Researcher: The target is an XRE-family helix-turn-helix DNA-binding transcriptional regulator from Bacteroidota.

Target sequence: MIYICQFVVMAQFDRKIIGENIKALREASGLSQQDFSHLVEISRRSIANIEAGNGGNNLDLLDRISTFFNVKIADILKKEINLTLNFRENLLSYHKNNEPLLILLNKQPNITYAIKYKLLKSDFLDTPKEVNEIKSFFAQYGWKYLGTSISNALKREQDKIIVTRHELKRNTNIYSKTGKIIPTESQ

Starting design, a 67-residue minibinder: HEETAEERRERELEAMMEDMQQFAEELLRIWRRRAAQGEASPESLRDLMEAMAVYMQQQLEKFLKQQ

Folding the sequences together gives this model.
């Protein structure tokens, strides 16, 4: 009876708020769940559960995560964490003296980061592009992603990206930003 | 057994105070761990105190919504 009451008190965090904030921090860092799990020494399954709002959050866990990201525990508890544009760069600088972590952090970022923080921040998709052209865009950063990984990730950005069929190539999708298509031959 | 509305409010207030006390004890444990690791700074203390303030505000809002 007493232990049940104490457990309930310790479990009163809003798991949805915390999970959404941790996911936002990880994505802004360019880390996959697997790489993040290795860096903070928490299983990938636990990371997935935590981010989905199904995990057993506790204050020790939040302290470890907040220390890794160099953010306040209070920021993780608040609705909608506010991330700077240079969060990944600041995180790399923060960990500059930890060579094992830098090796893992300097890996090619996950496709979600590449799309949100490089592709969508550029003017590249102001005109329609096919997956192979998007691969070439990432190659300038030294990044190599599978075409299926690119296409699946672009579909998850449906509020920002329009997918259409290529008029001349069979079974070829083209991608552009919502509201940014400028017809090159409008007549 | 018949609990008045006033008795229910007092019981719920006491539960909220126990929740906040438990949270403060967890923050103190984190502070002690940070101190043992050489990471106890005024900034670190402010971080934990802000976390306490955020938590207390959230618990108070939950309590007031139940009234």
């Amino acid at each position: 009876m007493i232990y049940i009451c104490q457990f309930v008190v310790m479990a009163q965090f809003d798991r949805k708020i915390i999970g959404e904030n941790i996911k936002a921090l990880r994505e802004a860092s360019g880390l996959s769940q697997q790489d993040f799990s290795h860096l903070v020494e928490i299983s990938r399954r636990s990371i997935a559960n935590i981010e989905a709002g199904n995990g057993g959050n506790n204050l020790d866990l939040l302290d470890r995560i907040s220390t890794f990201f160099n953010v306040k525990i209070a920021d993780i508890l608040k609705k909608e964490i506010n991330l700077t544009l240079n969060f990944r760069e600041n995180l790399l600088s923060y960990h500059k003296n930890n060579e094992p972590l830098l090796i893992l952090l300097n890996k090619q970022p996950n496709i979600t980061y590449a799309i949100k923080y490089k592709l969508l921040k550029s003017d590249f998709l102001d005109t329609p592009k096919e997956v192979n052209e998007i691969k070439s865009f990432f190659a300038q950063y030294g990044w190599k992603y599978l075409g299926t990984s690119i296409s699946n990730a672009l579909k998850r950005e449906q509020d920002k990206i329009i997918v259409t069929r290529h008029e001349l190539k069979r079974n070829t999708n083209i991608y552009s930003k919502t509201g940014k298509i400028i017809p090159t031959e409008s007549q | 057994h018949e609990e008045t509305a006033e008795e229910r409010r007092e019981r719920e207030l006491e539960a909220m105070m126990e929740d906040m006390q438990q949270f403060a004890e967890e923050l103190l444990r984190i502070w002690r761990r940070r101190a043992a690791q050489g990471e106890a700074s005024p900034e670190s203390l402010r971080d934990l105190m802000e976390a306490m303030a955020v938590y207390m505000q959230q618990q108070l809002e939950k309590f007031l919504k139940q009234q």

How does it sit?

Modeller: All structures and binding effects here are computed predictions, with no experimental measurement behind them. On binder helix 1, F23, E26, L27 and I30 gather around target L59, while R29, R33 and R34 form salt bridges with the acidic patch of target D60 and D63. On binder helix 2, A51 rests against target I73 and A74, E50 pairs with target K72 and K78, and Y55 meets target F13.

Researcher: Each candidate builds on the current lead, initially this design. What does E18L+L27Y+L48Y do?

Modeller: It is predicted to impair binding, so the start stays. In helix 1, binder L18 makes fuller contact with target V9, and Y27 lies against target L59 as leucine did. In helix 2, position 48 trades a faint touch on target I73 for one on target D63. These contacts don't explain the setback.

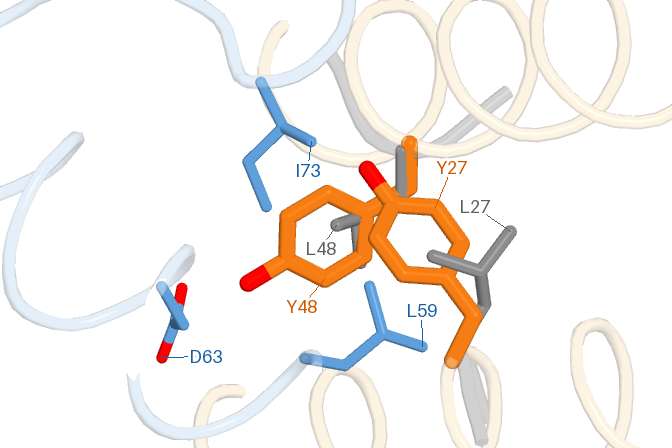
L27Y and L48Y near target L59, D63 and I73, with old side chains gray, new ones orange and target residues blue. The close-ups each come from a single predicted structure, whose polar contacts are dashed; the text follows the consensus of the predictions, so the two can differ.

Researcher: And D19S+M20I, in helix 1?

Modeller: The predicted effect is positive, and this becomes the current lead. Binder D19 leaned on target V9, whereas serine only grazes target M10 and Q12. Position 20 has no stable target contact either way. Removing a charge beside a greasy loop may help, but neither swap is tested alone.

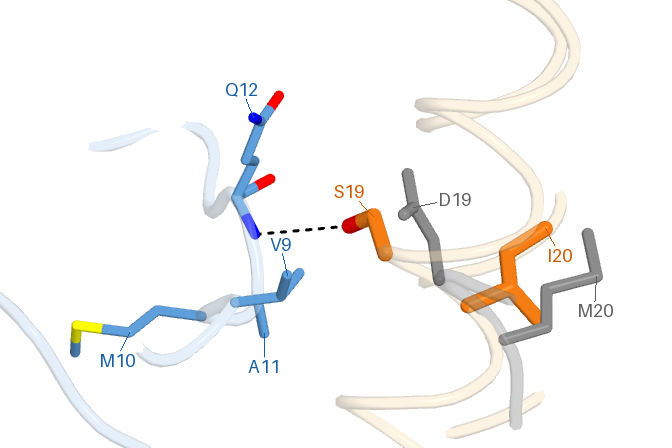
D19S and M20I beside target V9, M10, A11 and Q12.

Researcher: What about I30V+Y55R+Q59R?

Modeller: That candidate is far less likely to bind, by the model. Binder V30 keeps the contacts with target L59 and D63. In helix 2, both arginines form salt bridges with target D14, but the pose moves, and two hydrogen bonds to the backbone of target Q12 vanish along with the tyrosine's packing against target F13. The new charge pairs may be poor compensation.

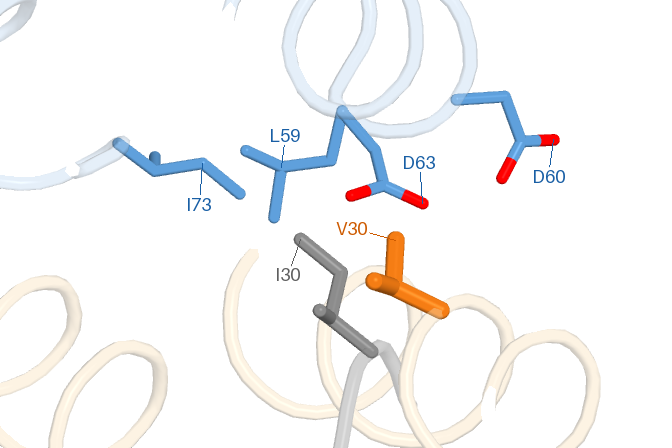
I30V among target L59, D60, D63 and I73.

Researcher: How does F23Y+V54E fare?

Modeller: The predicted effect is strongly negative. Binder F23 nestled against target F13 and L59, and V54 against target L77 and K78. The candidate has no reliable placement, so its contacts are unknown. Burying a hydroxyl or a carboxylate among hydrocarbon side chains is plausibly costly.

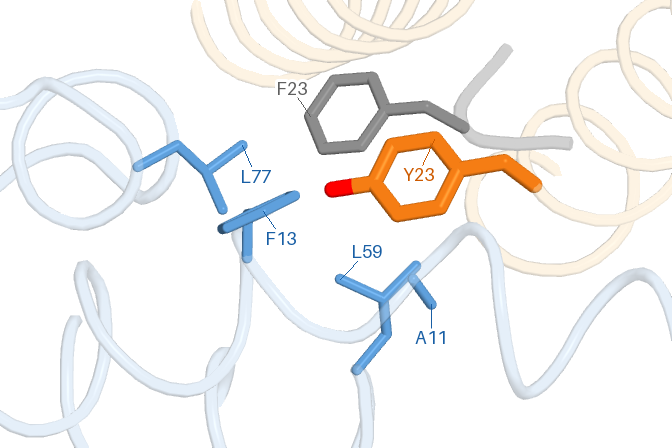
F23Y with target A11, F13, L59 and L77.

Researcher: Take Q22V+R33N+A51N.

Modeller: It is predicted to impair binding severely, and no trustworthy pose emerges. Binder Q22 touched target M10, R33 bridged target D60 and D63, and A51 fitted against target I73 and A74. A short, neutral asparagine cannot replace those salt bridges, and may be too large and polar at 51.

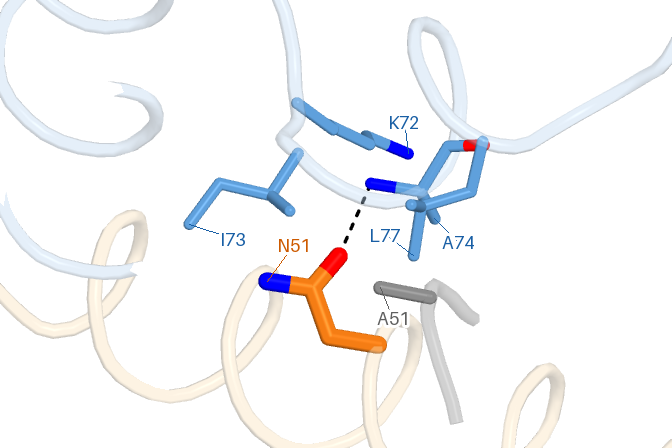
A51N beside target K72, I73, A74 and L77.

Researcher: What happens with L27I+Y55G?

Modeller: By the model, it is much less likely to bind. Binder I27 still meets target L59. Y55 lay against target F13 and hydrogen-bonded to the backbone of target Q12, while glycine hardly reaches target F13. Losing the ring probably matters, and glycine may also loosen helix 2.

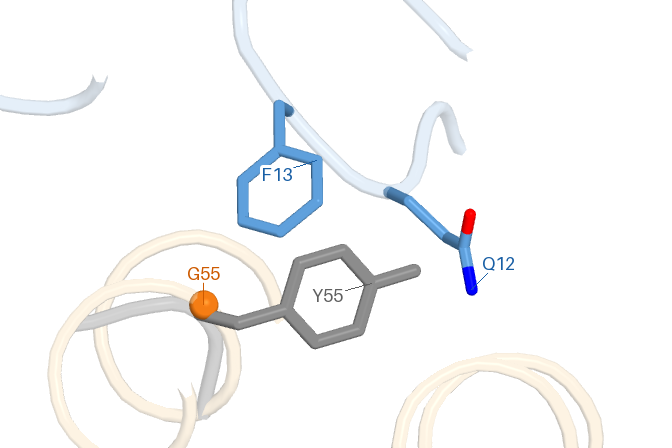
Y55G near target Q12 and F13, with the old binder laid onto the new pose.

Researcher: And L28A+I30V, both in helix 1?

Modeller: This pair is predicted to improve binding and joins D19S+M20I in the current lead. Binder position 28 has no lasting target contact before or after, and V30 covers target L59 and D63 as isoleucine did. Binder E26 gains a hydrogen bond to the backbone of target L59, so perhaps the helix settles closer. I30V also appeared with Y55R+Q59R, which points suspicion for that loss toward the arginines.

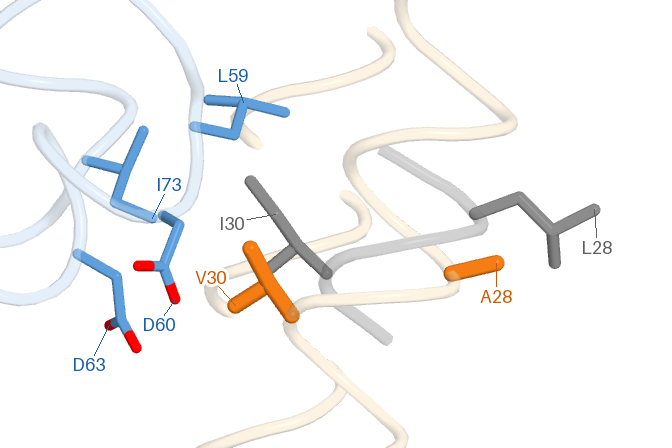
I30V and L28A with target L59, D60, D63 and I73.

Researcher: What does V54I+Q58R+L60V do in helix 2?

Modeller: Its predicted effect is negative, so the current lead holds. Binder I54 contacts target A74 and K78, where valine contacted target L77 and K78. R58 simply retains glutamine's hydrogen bond to the backbone of target L77, and binder A51 loses target I73. Binder position 60 stays off the interface, though valine's lower preference for helices could carry a cost.

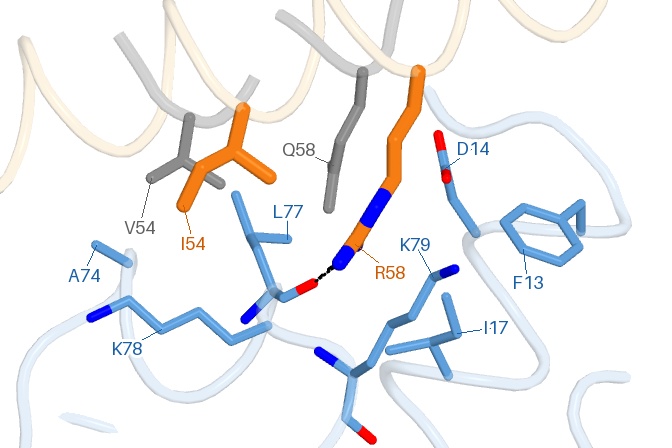
Q58R and V54I with target F13, D14, I17, A74, L77 and K78.

Researcher: How about E50D+A51I?

Modeller: It is predicted to impair binding sharply. Binder E50 reached both target K72 and K78, with A51 tucked against target I73, but the candidate cannot be placed with confidence. Aspartate keeps the charge with less reach, and isoleucine may crowd a space suited to a methyl group.

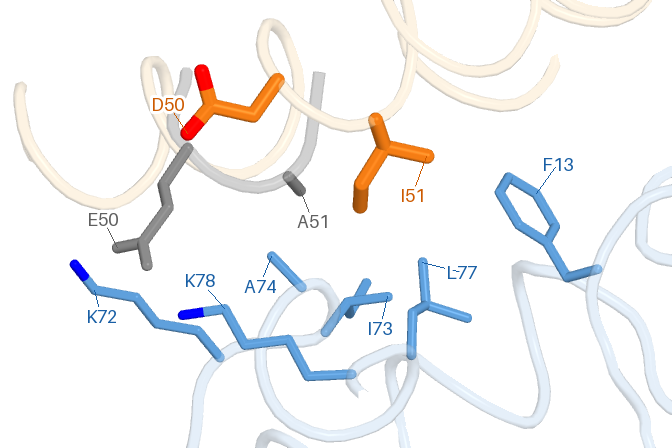
A51I and E50D near target K72, I73, A74, L77 and K78.

Researcher: And F23I+Q59L?

Modeller: The model makes this one far less likely to bind. In the current lead, binder F23 spans target L59 and L77, whereas isoleucine contacts target F13 instead. The leucine at binder position 59 only brushes target M10, where glutamine had no steady partner. The phenyl ring may be needed to link the two target leucines.

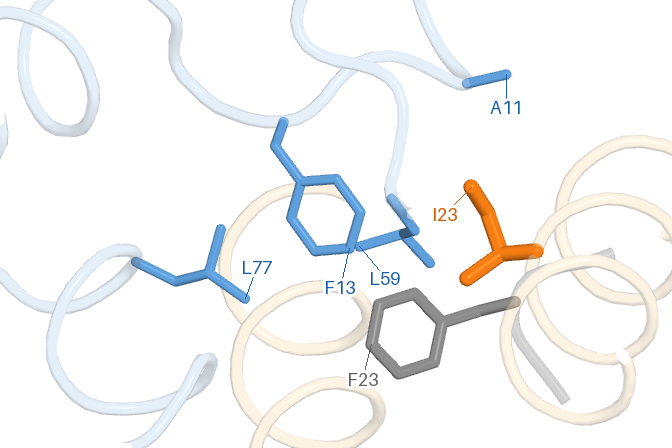
F23I among target A11, F13, L59 and L77.

Researcher: What comes of A15F+L48V?

Modeller: A large negative predicted effect, with no dependable pose. Binder A15, in helix 1, had no consistent target contact, and L48 scarcely touched target I73, so the contacts offer little explanation.

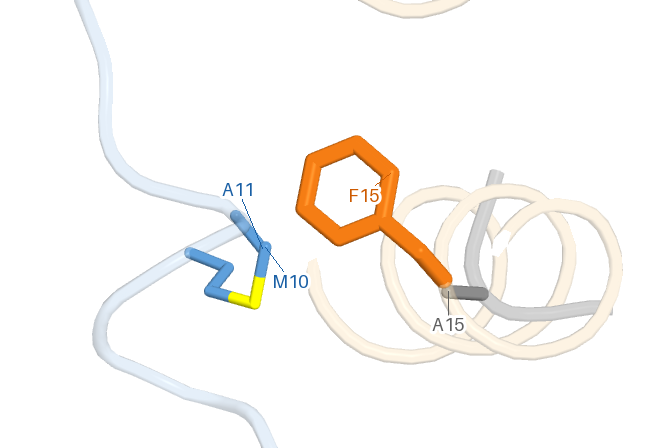
A15F near target M10 and A11.

Researcher: Consider V30Y+L48I.

Modeller: That is much less likely to bind, by the model, and its placement is uncertain. Binder V30 sat against target L59 and D63, where valine and isoleucine both fit but tyrosine may be too bulky. L48I alters a residue at the fringe of target I73 and could contribute too.

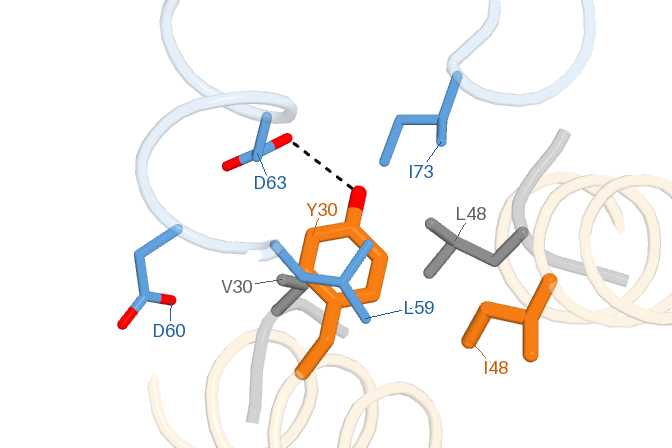
V30Y and L48I with target L59, D60, D63 and I73.

Researcher: What about E26G+V54I+Q58R?

Modeller: It is more likely to bind, by the model, and becomes the current lead. Binder G26 gives up glutamate's hydrogen bond and most of its contact with target L59, and the binder repositions. I54 meets target A74 and K78. R58 keeps the hydrogen bond to the backbone of target L77, lies along target F13 and I17, and pairs with target D14, using both arginine's long chain and its charged tip. Binder S19 and Q22 gain hydrogen bonds to the backbone of target V9.

The same two helix 2 swaps lost when accompanied by L60V. Trimming residue 26 may allow a pose that suits the arginine, or L60V may have been the burden, or both.

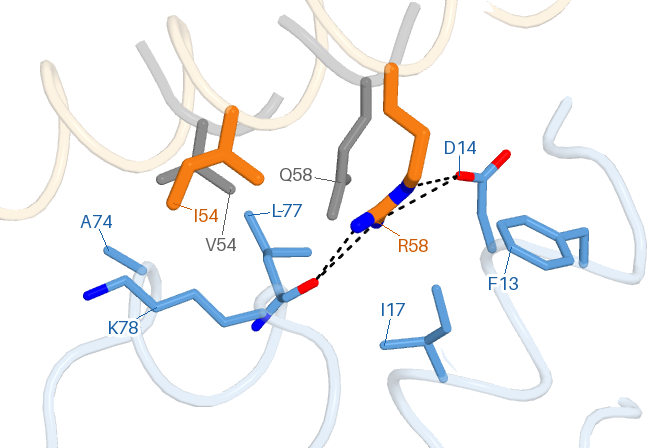
Q58R and V54I beside target F13, D14, I17, A74, L77 and K78.

Researcher: How does R34K+R58H compare?

Modeller: It is predicted to impair binding greatly. Binder K34 preserves the salt bridge to target D63, but H58 retains only target F13, losing target D14, I17 and L77. The pose changes, and the hydrogen bonds to target V9 disappear. Histidine, shorter and mostly neutral, seems unable to do arginine's several jobs.

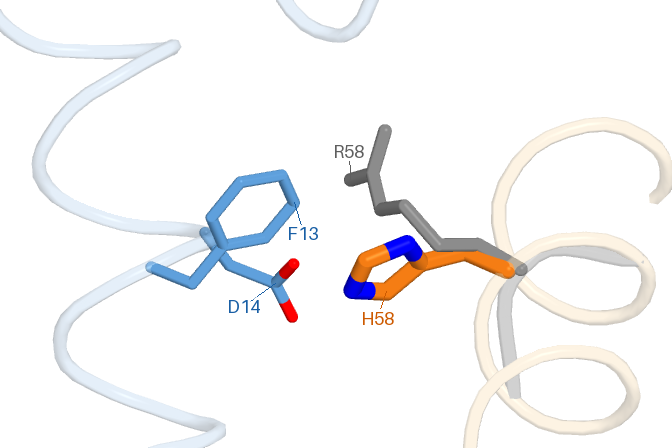
R58H near target F13 and D14, with the old binder laid onto the new pose.

Researcher: And R33Y+A51L?

Modeller: The predicted effect is heavily negative. Binder Y33 only skims target D63, where arginine paired with both target D60 and D63. L51 reaches target I73 and L77 in place of target A74, and the binder moves, losing its hydrogen bonds to target V9. Lost charge and added bulk are both plausible causes.

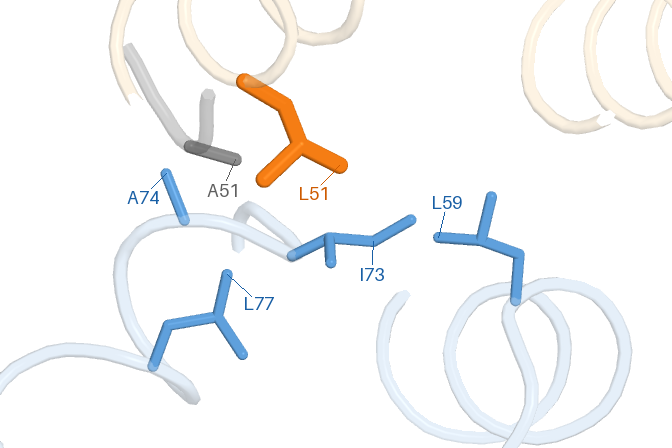
A51L among target L59, I73, A74 and L77.

Researcher: Which design is best overall?

Modeller: The one carrying D19S+M20I+E26G+L28A+I30V+V54I+Q58R. By the model, it is far more likely to bind than the start, and its interface is confidently predicted.

Final sequence: HEETAEERRERELEAMMESIQQFAEGLARVWRRRAAQGEASPESLRDLMEAMAIYMQRQLEKFLKQQ

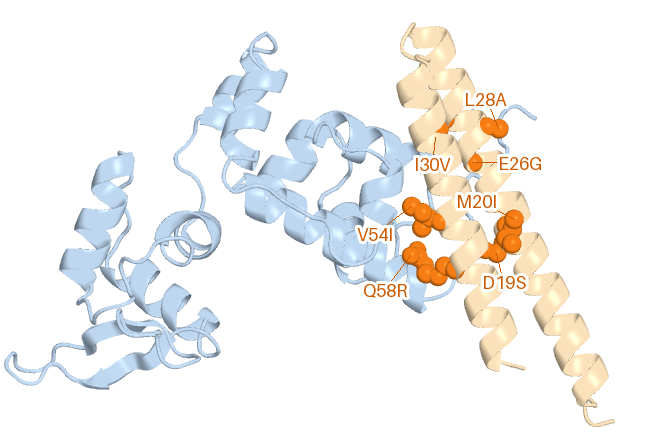
The whole final complex, with the target pale blue, the binder pale orange and side chains that differ from the start as orange spheres.

Researcher: So what does this target want from a binder?

Modeller: The predictions favor a snug hydrophobic center bordered by complementary charges. On binder helix 1, that means phenylalanine at 23 against target L59 and L77, leucine at 27 and a compact valine at 30. Arginines at 29, 33 and 34 face target D60 and D63, while neutral polar residues at 19 and 22 hydrogen-bond to the backbone of target V9.

On binder helix 2, they favor aspartate at 47 for the backbone of target I73 and A74, glutamate at 50 for target K72 and K78, alanine at 51, an aliphatic residue at 54 and tyrosine at 55. Arginine at 58 reaches target D14 in the design that also has binder G26 and I54.

They disfavor enlarging binder position 51, adding a ring at 30 or a charge at 54, shortening E50, and replacing F23, R33, L48 or Y55, or R58 with histidine. All of these swaps came in combinations, so each single-position preference remains an inference.